Biochemist: How does a binder cover exposed hydrophobic side chains while satisfying the polar groups and backbone around them? That is the problem at this site on an xre family transcriptional regulator from Lactococcus lactis subsp. cremoris.

The target sequence is: MAEDSLKDFQTLGDNELMEIKGGDLSTNIRNERLAIGLTQNQLAEQLQFSKQAVYNWEKGKCEPNIETLKALATFFNISVNKLIR

The starting minibinder is: LSVVQVMRLNLNVLASLIKRAKKEEKKGNKELALYIYRVGLHHARRMRESIIESGDKSPPMKRILKKAKEFIKFFEKAVARMEKEVEEDRNN

Structure prediction before any mutation:
Amino acid sequence: MAEDSLKDFQTLGDNELMEIKGGDLSTNIRNERLAIGLTQNQLAEQLQFSKQAVYNWEKGKCEPNIETLKALATFFNISVNKLIR
Amino acid sequence: LSVVQVMRLNLNVLASLIKRAKKEEKKGNKELALYIYRVGLHHARRMRESIIESGDKSPPMKRILKKAKEFIKFFEKAVARMEKEVEEDRNN
Repeated sequence: MAEDSLKDFQTLGDNELMEIKGGDLSTNIRNERLAIGLTQNQLAEQLQFSKQAVYNWEKGKCEPNIETLKALATFFNISVNKLIR
Repeated sequence: LSVVQVMRLNLNVLASLIKRAKKEEKKGNKELALYIYRVGLHHARRMRESIIESGDKSPPMKRILKKAKEFIKFFEKAVARMEKEVEEDRNN
């Protein structure tokens, strides 16, 4: 956690000049999770999803259903439209 | 999960960010602690805006909104303090 998280936190804080990929659900779920410092397992535990489901969503292998999308958007404090765009 | 339940989980995330930032402070990692406090401030402000935009004025949501505002005040003070400490280290 500490040493790997240190580099990840610094990267997120210092990446203002990096071009950010926009525009798809899998990337948005991953970026929002990373922005608040959660692992995939932690996100799954917080919202009571399976770990495999979170992994598959972030890889684009499947999509959350609408109720799960609403819970993710609420948890990340963004609109569903911003999460899925 | 209900919207109220999910918003309560957001409060747990904010508390966790405080613990993580304080841990890095104790290790002497002031720049990382500052970054984590800024992440918390941003998340707490987005939480406040999301609750306001929802228009939900039910008592449970009002209590959650009050807590989000308290987290914002805490994070604002922590960020200001850490910015000063980081600046002082650079000047020494």

Structural biologist: Every structure and outcome here comes from computation, not measurement. Initially, the binder's first helix lays V6, L9 and V13 across target L47, F75 and I36. From its second helix, R46 forms a salt bridge with target E32.

Biochemist: What does H to Y at binder position 43 do to complex formation?

Structural biologist: It is predicted to be disfavoured. H43, in the second helix, rests against target I36. With tyrosine there is no reliable docking arrangement, so the cause is unclear. The starting design remains our baseline.

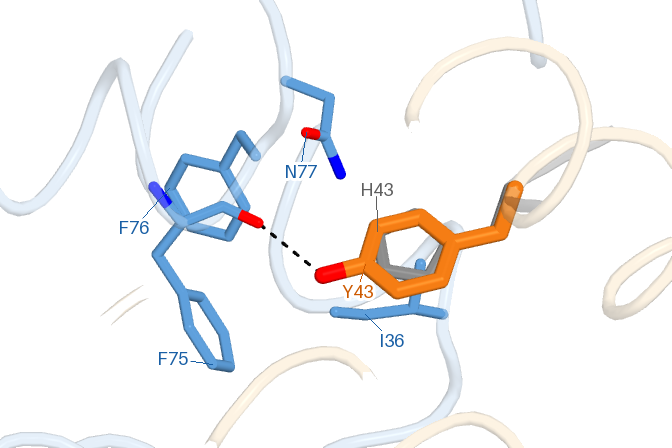
H to Y at position 43, old side chain gray and new orange, with target I36, F75, F76 and N77 in blue. Only one of the repeated predictions is pictured each time, with dashes for its possible hydrogen bonds; a bond that most other predictions lack is treated as absent in the text.

Biochemist: Would N to V at position 10, with I to L at 36, be a step backward?

Structural biologist: Yes, predicted binding worsens greatly. N10 hydrogen-bonds to target N77 and the F75 backbone, while binder I36 touches target F9. The variant finds no convincing placement. Valine's side chain cannot make those bonds, but either replacement could be responsible.

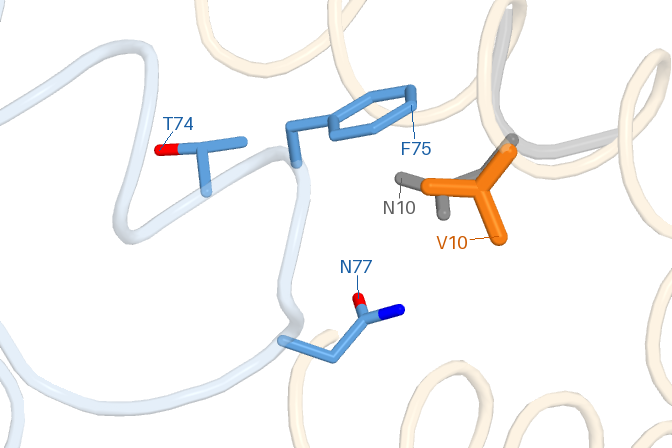
N to V at position 10, overlaid on the baseline pose near target T74, F75 and N77.

Biochemist: Consider L to A at position 9. Does it raise, lower or preserve binding?

Structural biologist: It raises predicted binding greatly. Leucine contacts target L47 and F75, whereas alanine keeps only F75. Binder V13 shifts from target I36 to Q46, binder V39 picks up that isoleucine, and N10 loses its bond to target N77. Less bulk may let the helices settle differently. This becomes the baseline.

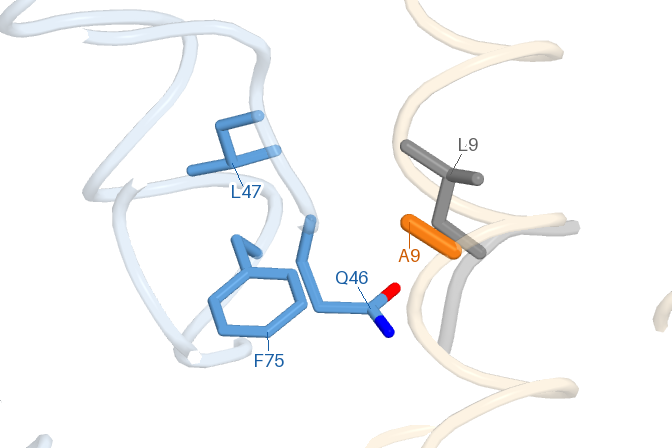
L to A at position 9, with target Q46, L47 and F75.

Biochemist: Is binding better after L to M at position 1 and V to F at 13?

Structural biologist: No, it is predicted to be worse. Methionine, in the terminal loop, keeps target L47 and adds Q48. Phenylalanine keeps target L38 and F75 but trades Q46 for I36. New hydrogen bonds elsewhere apparently fail to compensate.

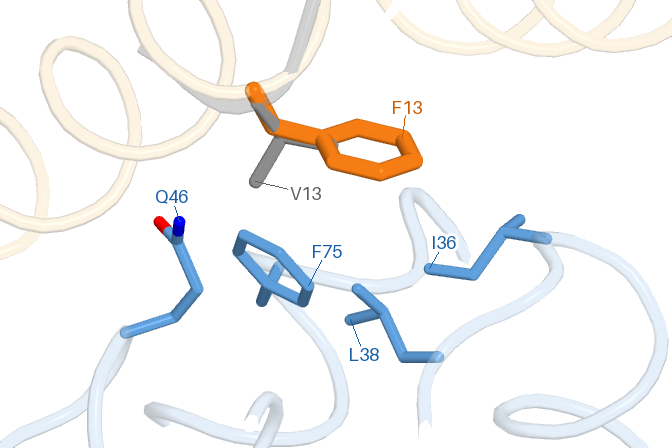
V to F at position 13, with target I36, L38, Q46 and F75.

Biochemist: What is the forecast for V to F at position 13 with H to Y at 43?

Structural biologist: Complex formation is predicted to be strongly disfavoured. V13 normally meets target L38, Q46 and F75, and H43 meets target I36. Enlarging both might crowd that patch, though no dependable pose emerges to check.

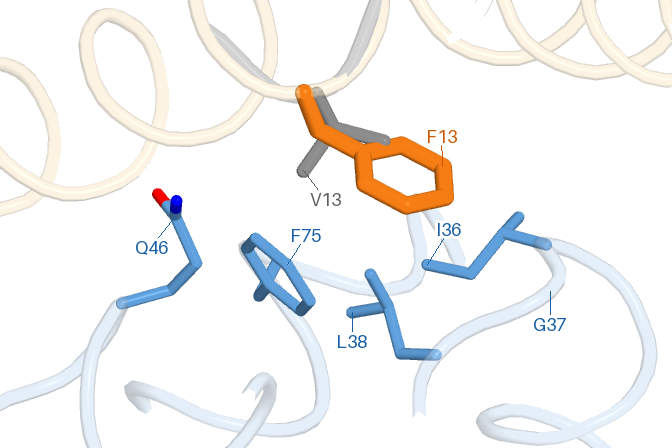
V to F at position 13, overlaid on the baseline pose near target I36, L38, Q46 and F75.

Biochemist: Would L to V at position 1 and A to L at 9 set the binder back?

Structural biologist: Yes, modelled binding is far worse. L1 touches target L47 and A9 touches target F75, but the variant's placement is uncertain. The earlier comparison at position 9 makes leucine the suspect, without clearing valine.

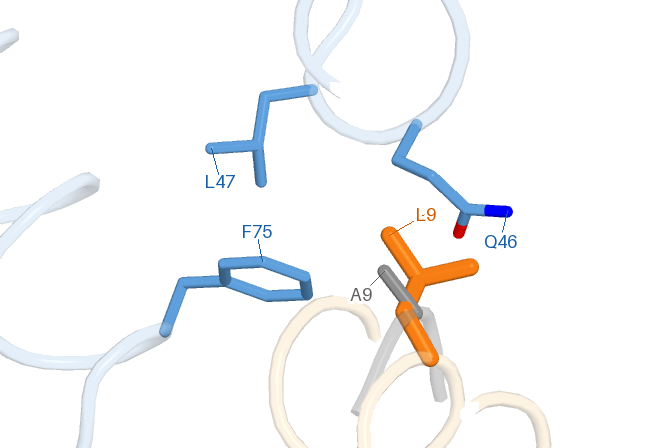
A to L at position 9, with target Q46, L47 and F75.

Biochemist: Take L to F at position 17 and R to M at 20. Does binding rise, fall or hold?

Structural biologist: It is predicted to fall sharply. In the first helix, L17 grazes target I36 and R20 hydrogen-bonds to the target's G37 backbone. The variant has no trustworthy pose. Losing that donor, adding a bulky ring, or both could matter.

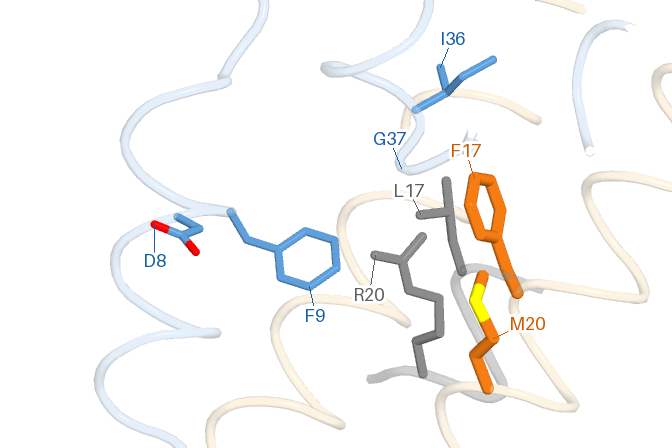
L to F at position 17 and R to M at 20, with target D8, F9, I36 and G37.

Biochemist: Does V to F at position 13 alone give better binding?

Structural biologist: No, predicted binding is worse. The ring again trades target Q46 for I36, keeping L38 and F75, while H43 gains a bond to target N77. Phenylalanine is probably too bulky to sit as valine does.

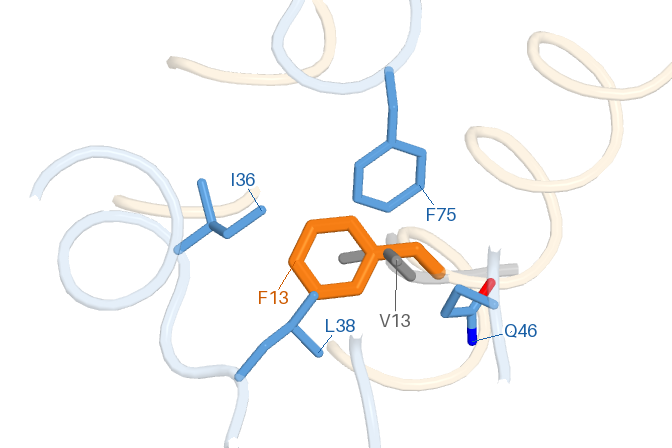
V to F at position 13, with target I36, L38, Q46 and F75.

Biochemist: How should H to F at position 42 affect complex formation?

Structural biologist: It is predicted to be heavily disfavoured. Neither side chain at this second-helix position keeps a consistent target contact, and R20 even gains packing against target G37. The contacts don't explain this result.

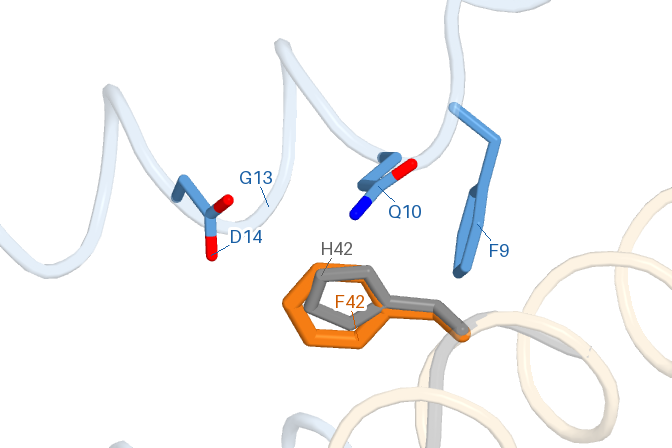
H to F at position 42, with the old binder overlaid on the new pose near target F9, Q10, G13 and D14.

Biochemist: Is Y to R at position 35 a step backward?

Structural biologist: Yes, expected binding worsens. In the baseline, Y35 on the second helix has no stable partner. Arginine lies against target F9 and hydrogen-bonds to its backbone, so the added contacts leave the decline unexplained.

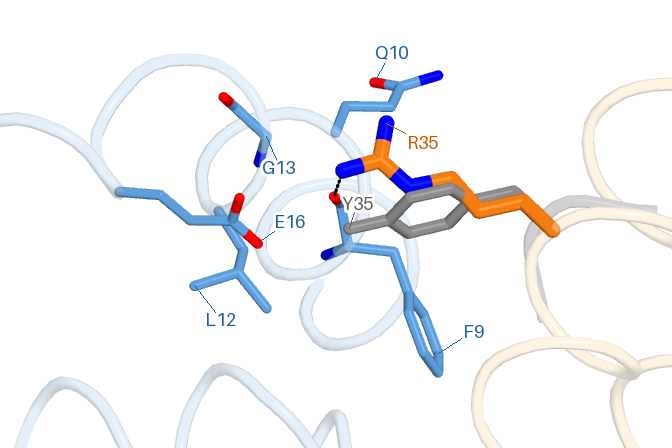
Y to R at position 35, with target F9, Q10, L12, G13 and E16.

Biochemist: Consider V to A at position 13. Which way does binding go?

Structural biologist: Far down, in the prediction. Valine's contacts with target L38, Q46 and F75 give way to an unresolved arrangement. Since phenylalanine also loses, this spot seems to need an intermediate size.

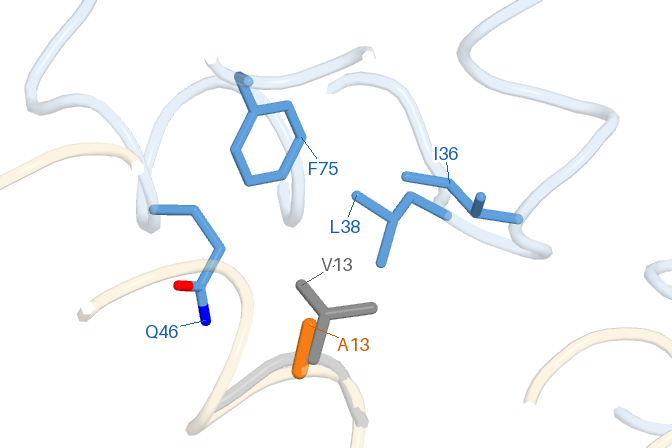
V to A at position 13, overlaid on the baseline pose near target I36, L38, Q46 and F75.

Biochemist: Is binding better after S to L at position 50, or not?

Structural biologist: It is predicted to be much worse. Serine, in the second helix, sits against target N77. Leucine keeps that contact and reaches target T74, while R20 gains a salt bridge with target D8. A large greasy group may suit this polar edge poorly.

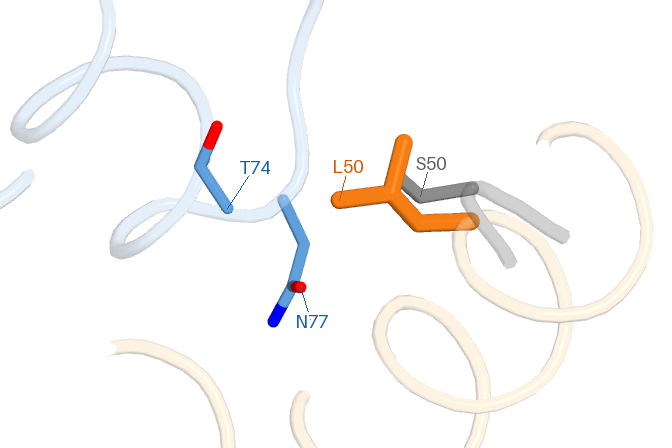
S to L at position 50, with target T74 and N77.

Biochemist: What do you predict for N to V at position 10 alone?

Structural biologist: Complex formation is expected to be disfavoured. Valine still touches target F75 but loses the hydrogen bond to its backbone. That bond seems valuable, since a new one from S50 to target N77 doesn't restore the balance.

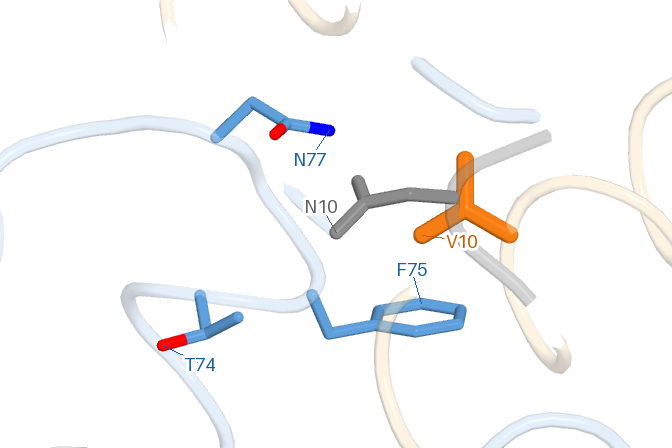
N to V at position 10, with target T74, F75 and N77.

Biochemist: Would I to M at position 36 with M to E at 47 lose ground?

Structural biologist: Yes, predicted binding drops steeply. In the baseline's second helix, I36 has no lasting contact and M47 only brushes target N77. The variant cannot be placed reliably. Partly burying glutamate's charge could be costly, but the replacements aren't separated.

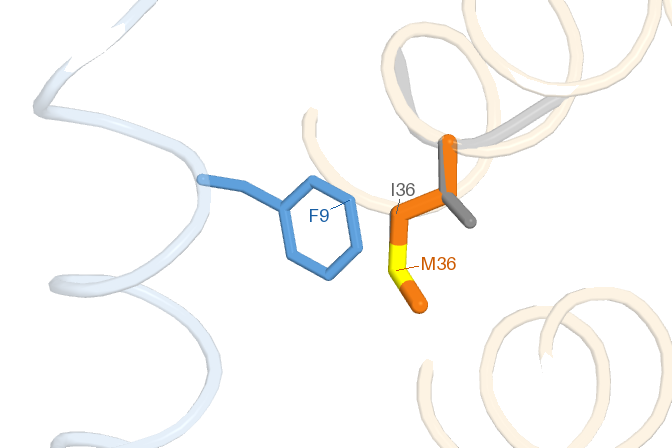
I to M at position 36, overlaid on the baseline pose near target F9.

Biochemist: Take R to T at position 20 with H to L at 43. Is binding raised, lowered or preserved?

Structural biologist: Predicted binding is greatly lowered, with no clear pose. Threonine may be too short for R20's bond to the target's G37 backbone, and leucine may fit target I36 less well than histidine does.

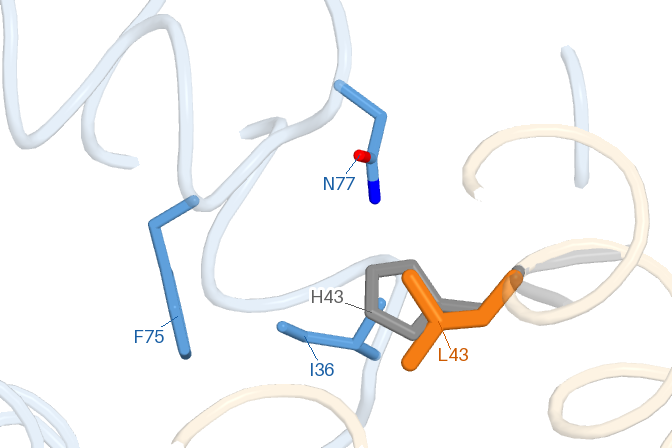
H to L at position 43, overlaid on the baseline pose near target I36, F75 and N77.

Biochemist: Is binding any better after M to T at position 7?

Structural biologist: Not better; it is predicted to be about unchanged. Methionine, in the first helix, skims target T74 and N77, and threonine skims only T74. Hydrogen bonds gained elsewhere may offset lost packing. The baseline keeps methionine.

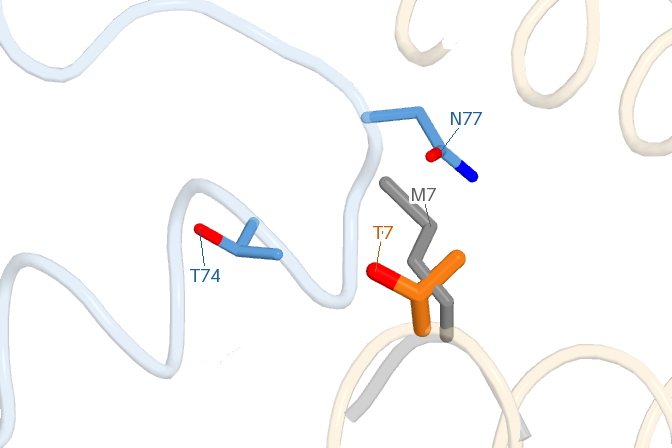
M to T at position 7, with target T74 and N77.

Biochemist: What happens to complex formation with M to R at position 7 and H to Y at 43?

Structural biologist: It is predicted to be strongly favoured. Where methionine made glancing contact, arginine lies along target T74 and hydrogen-bonds to its backbone and to target N77. Tyrosine retains histidine's contact with target I36 and adds a bond to the F75 backbone. Both seem to satisfy polar groups beside the hydrophobic patch. Tyrosine loses in other backgrounds and arginine never appears alone, so credit goes to the pair, which joins the baseline.

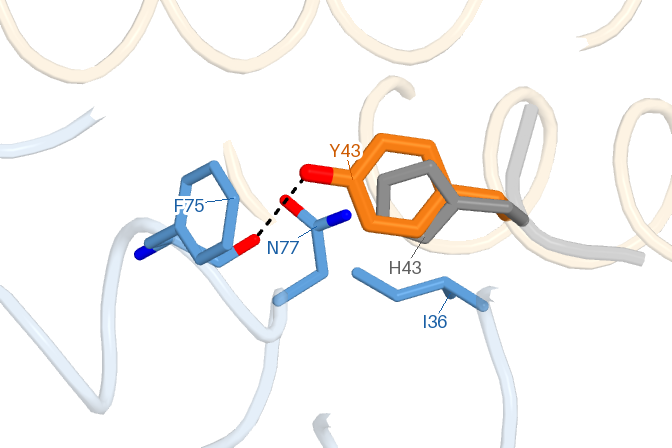
H to Y at position 43, with target I36, F75 and N77.

Biochemist: Which design is best overall?

Structural biologist: The one carrying R7, A9 and Y43, predicted to bind far better than the start through a confidently modelled interface.

Its sequence is: LSVVQVRRANLNVLASLIKRAKKEEKKGNKELALYIYRVGLHYARRMRESIIESGDKSPPMKRILKKAKEFIKFFEKAVARMEKEVEEDRNN

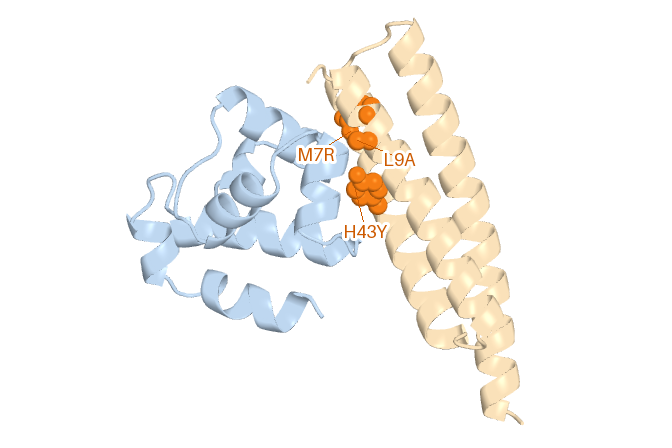
The whole final complex, target pale blue and binder pale orange, with side chains that differ from the start as orange spheres.

Biochemist: So what does this target want from a binder?

Structural biologist: The predictions favour compact hydrophobic side chains around target F75: valine at binder positions 6 and 13, and alanine at 9. Binder L1 covers target L47, while V39 and Y43 cover target I36. Around these, they favour hydrogen-bond donors facing the target's backbone, with binder R7 reaching T74, N10 and Y43 reaching F75, R20 reaching G37, and R46 reaching F76 while pairing with E32.

They disfavour leucine at 9 or 50, valine at 10, alanine or phenylalanine at 13, arginine at 35 and phenylalanine at 42. Tyrosine at 43 is favoured only in the variant that also carries R7 and A9.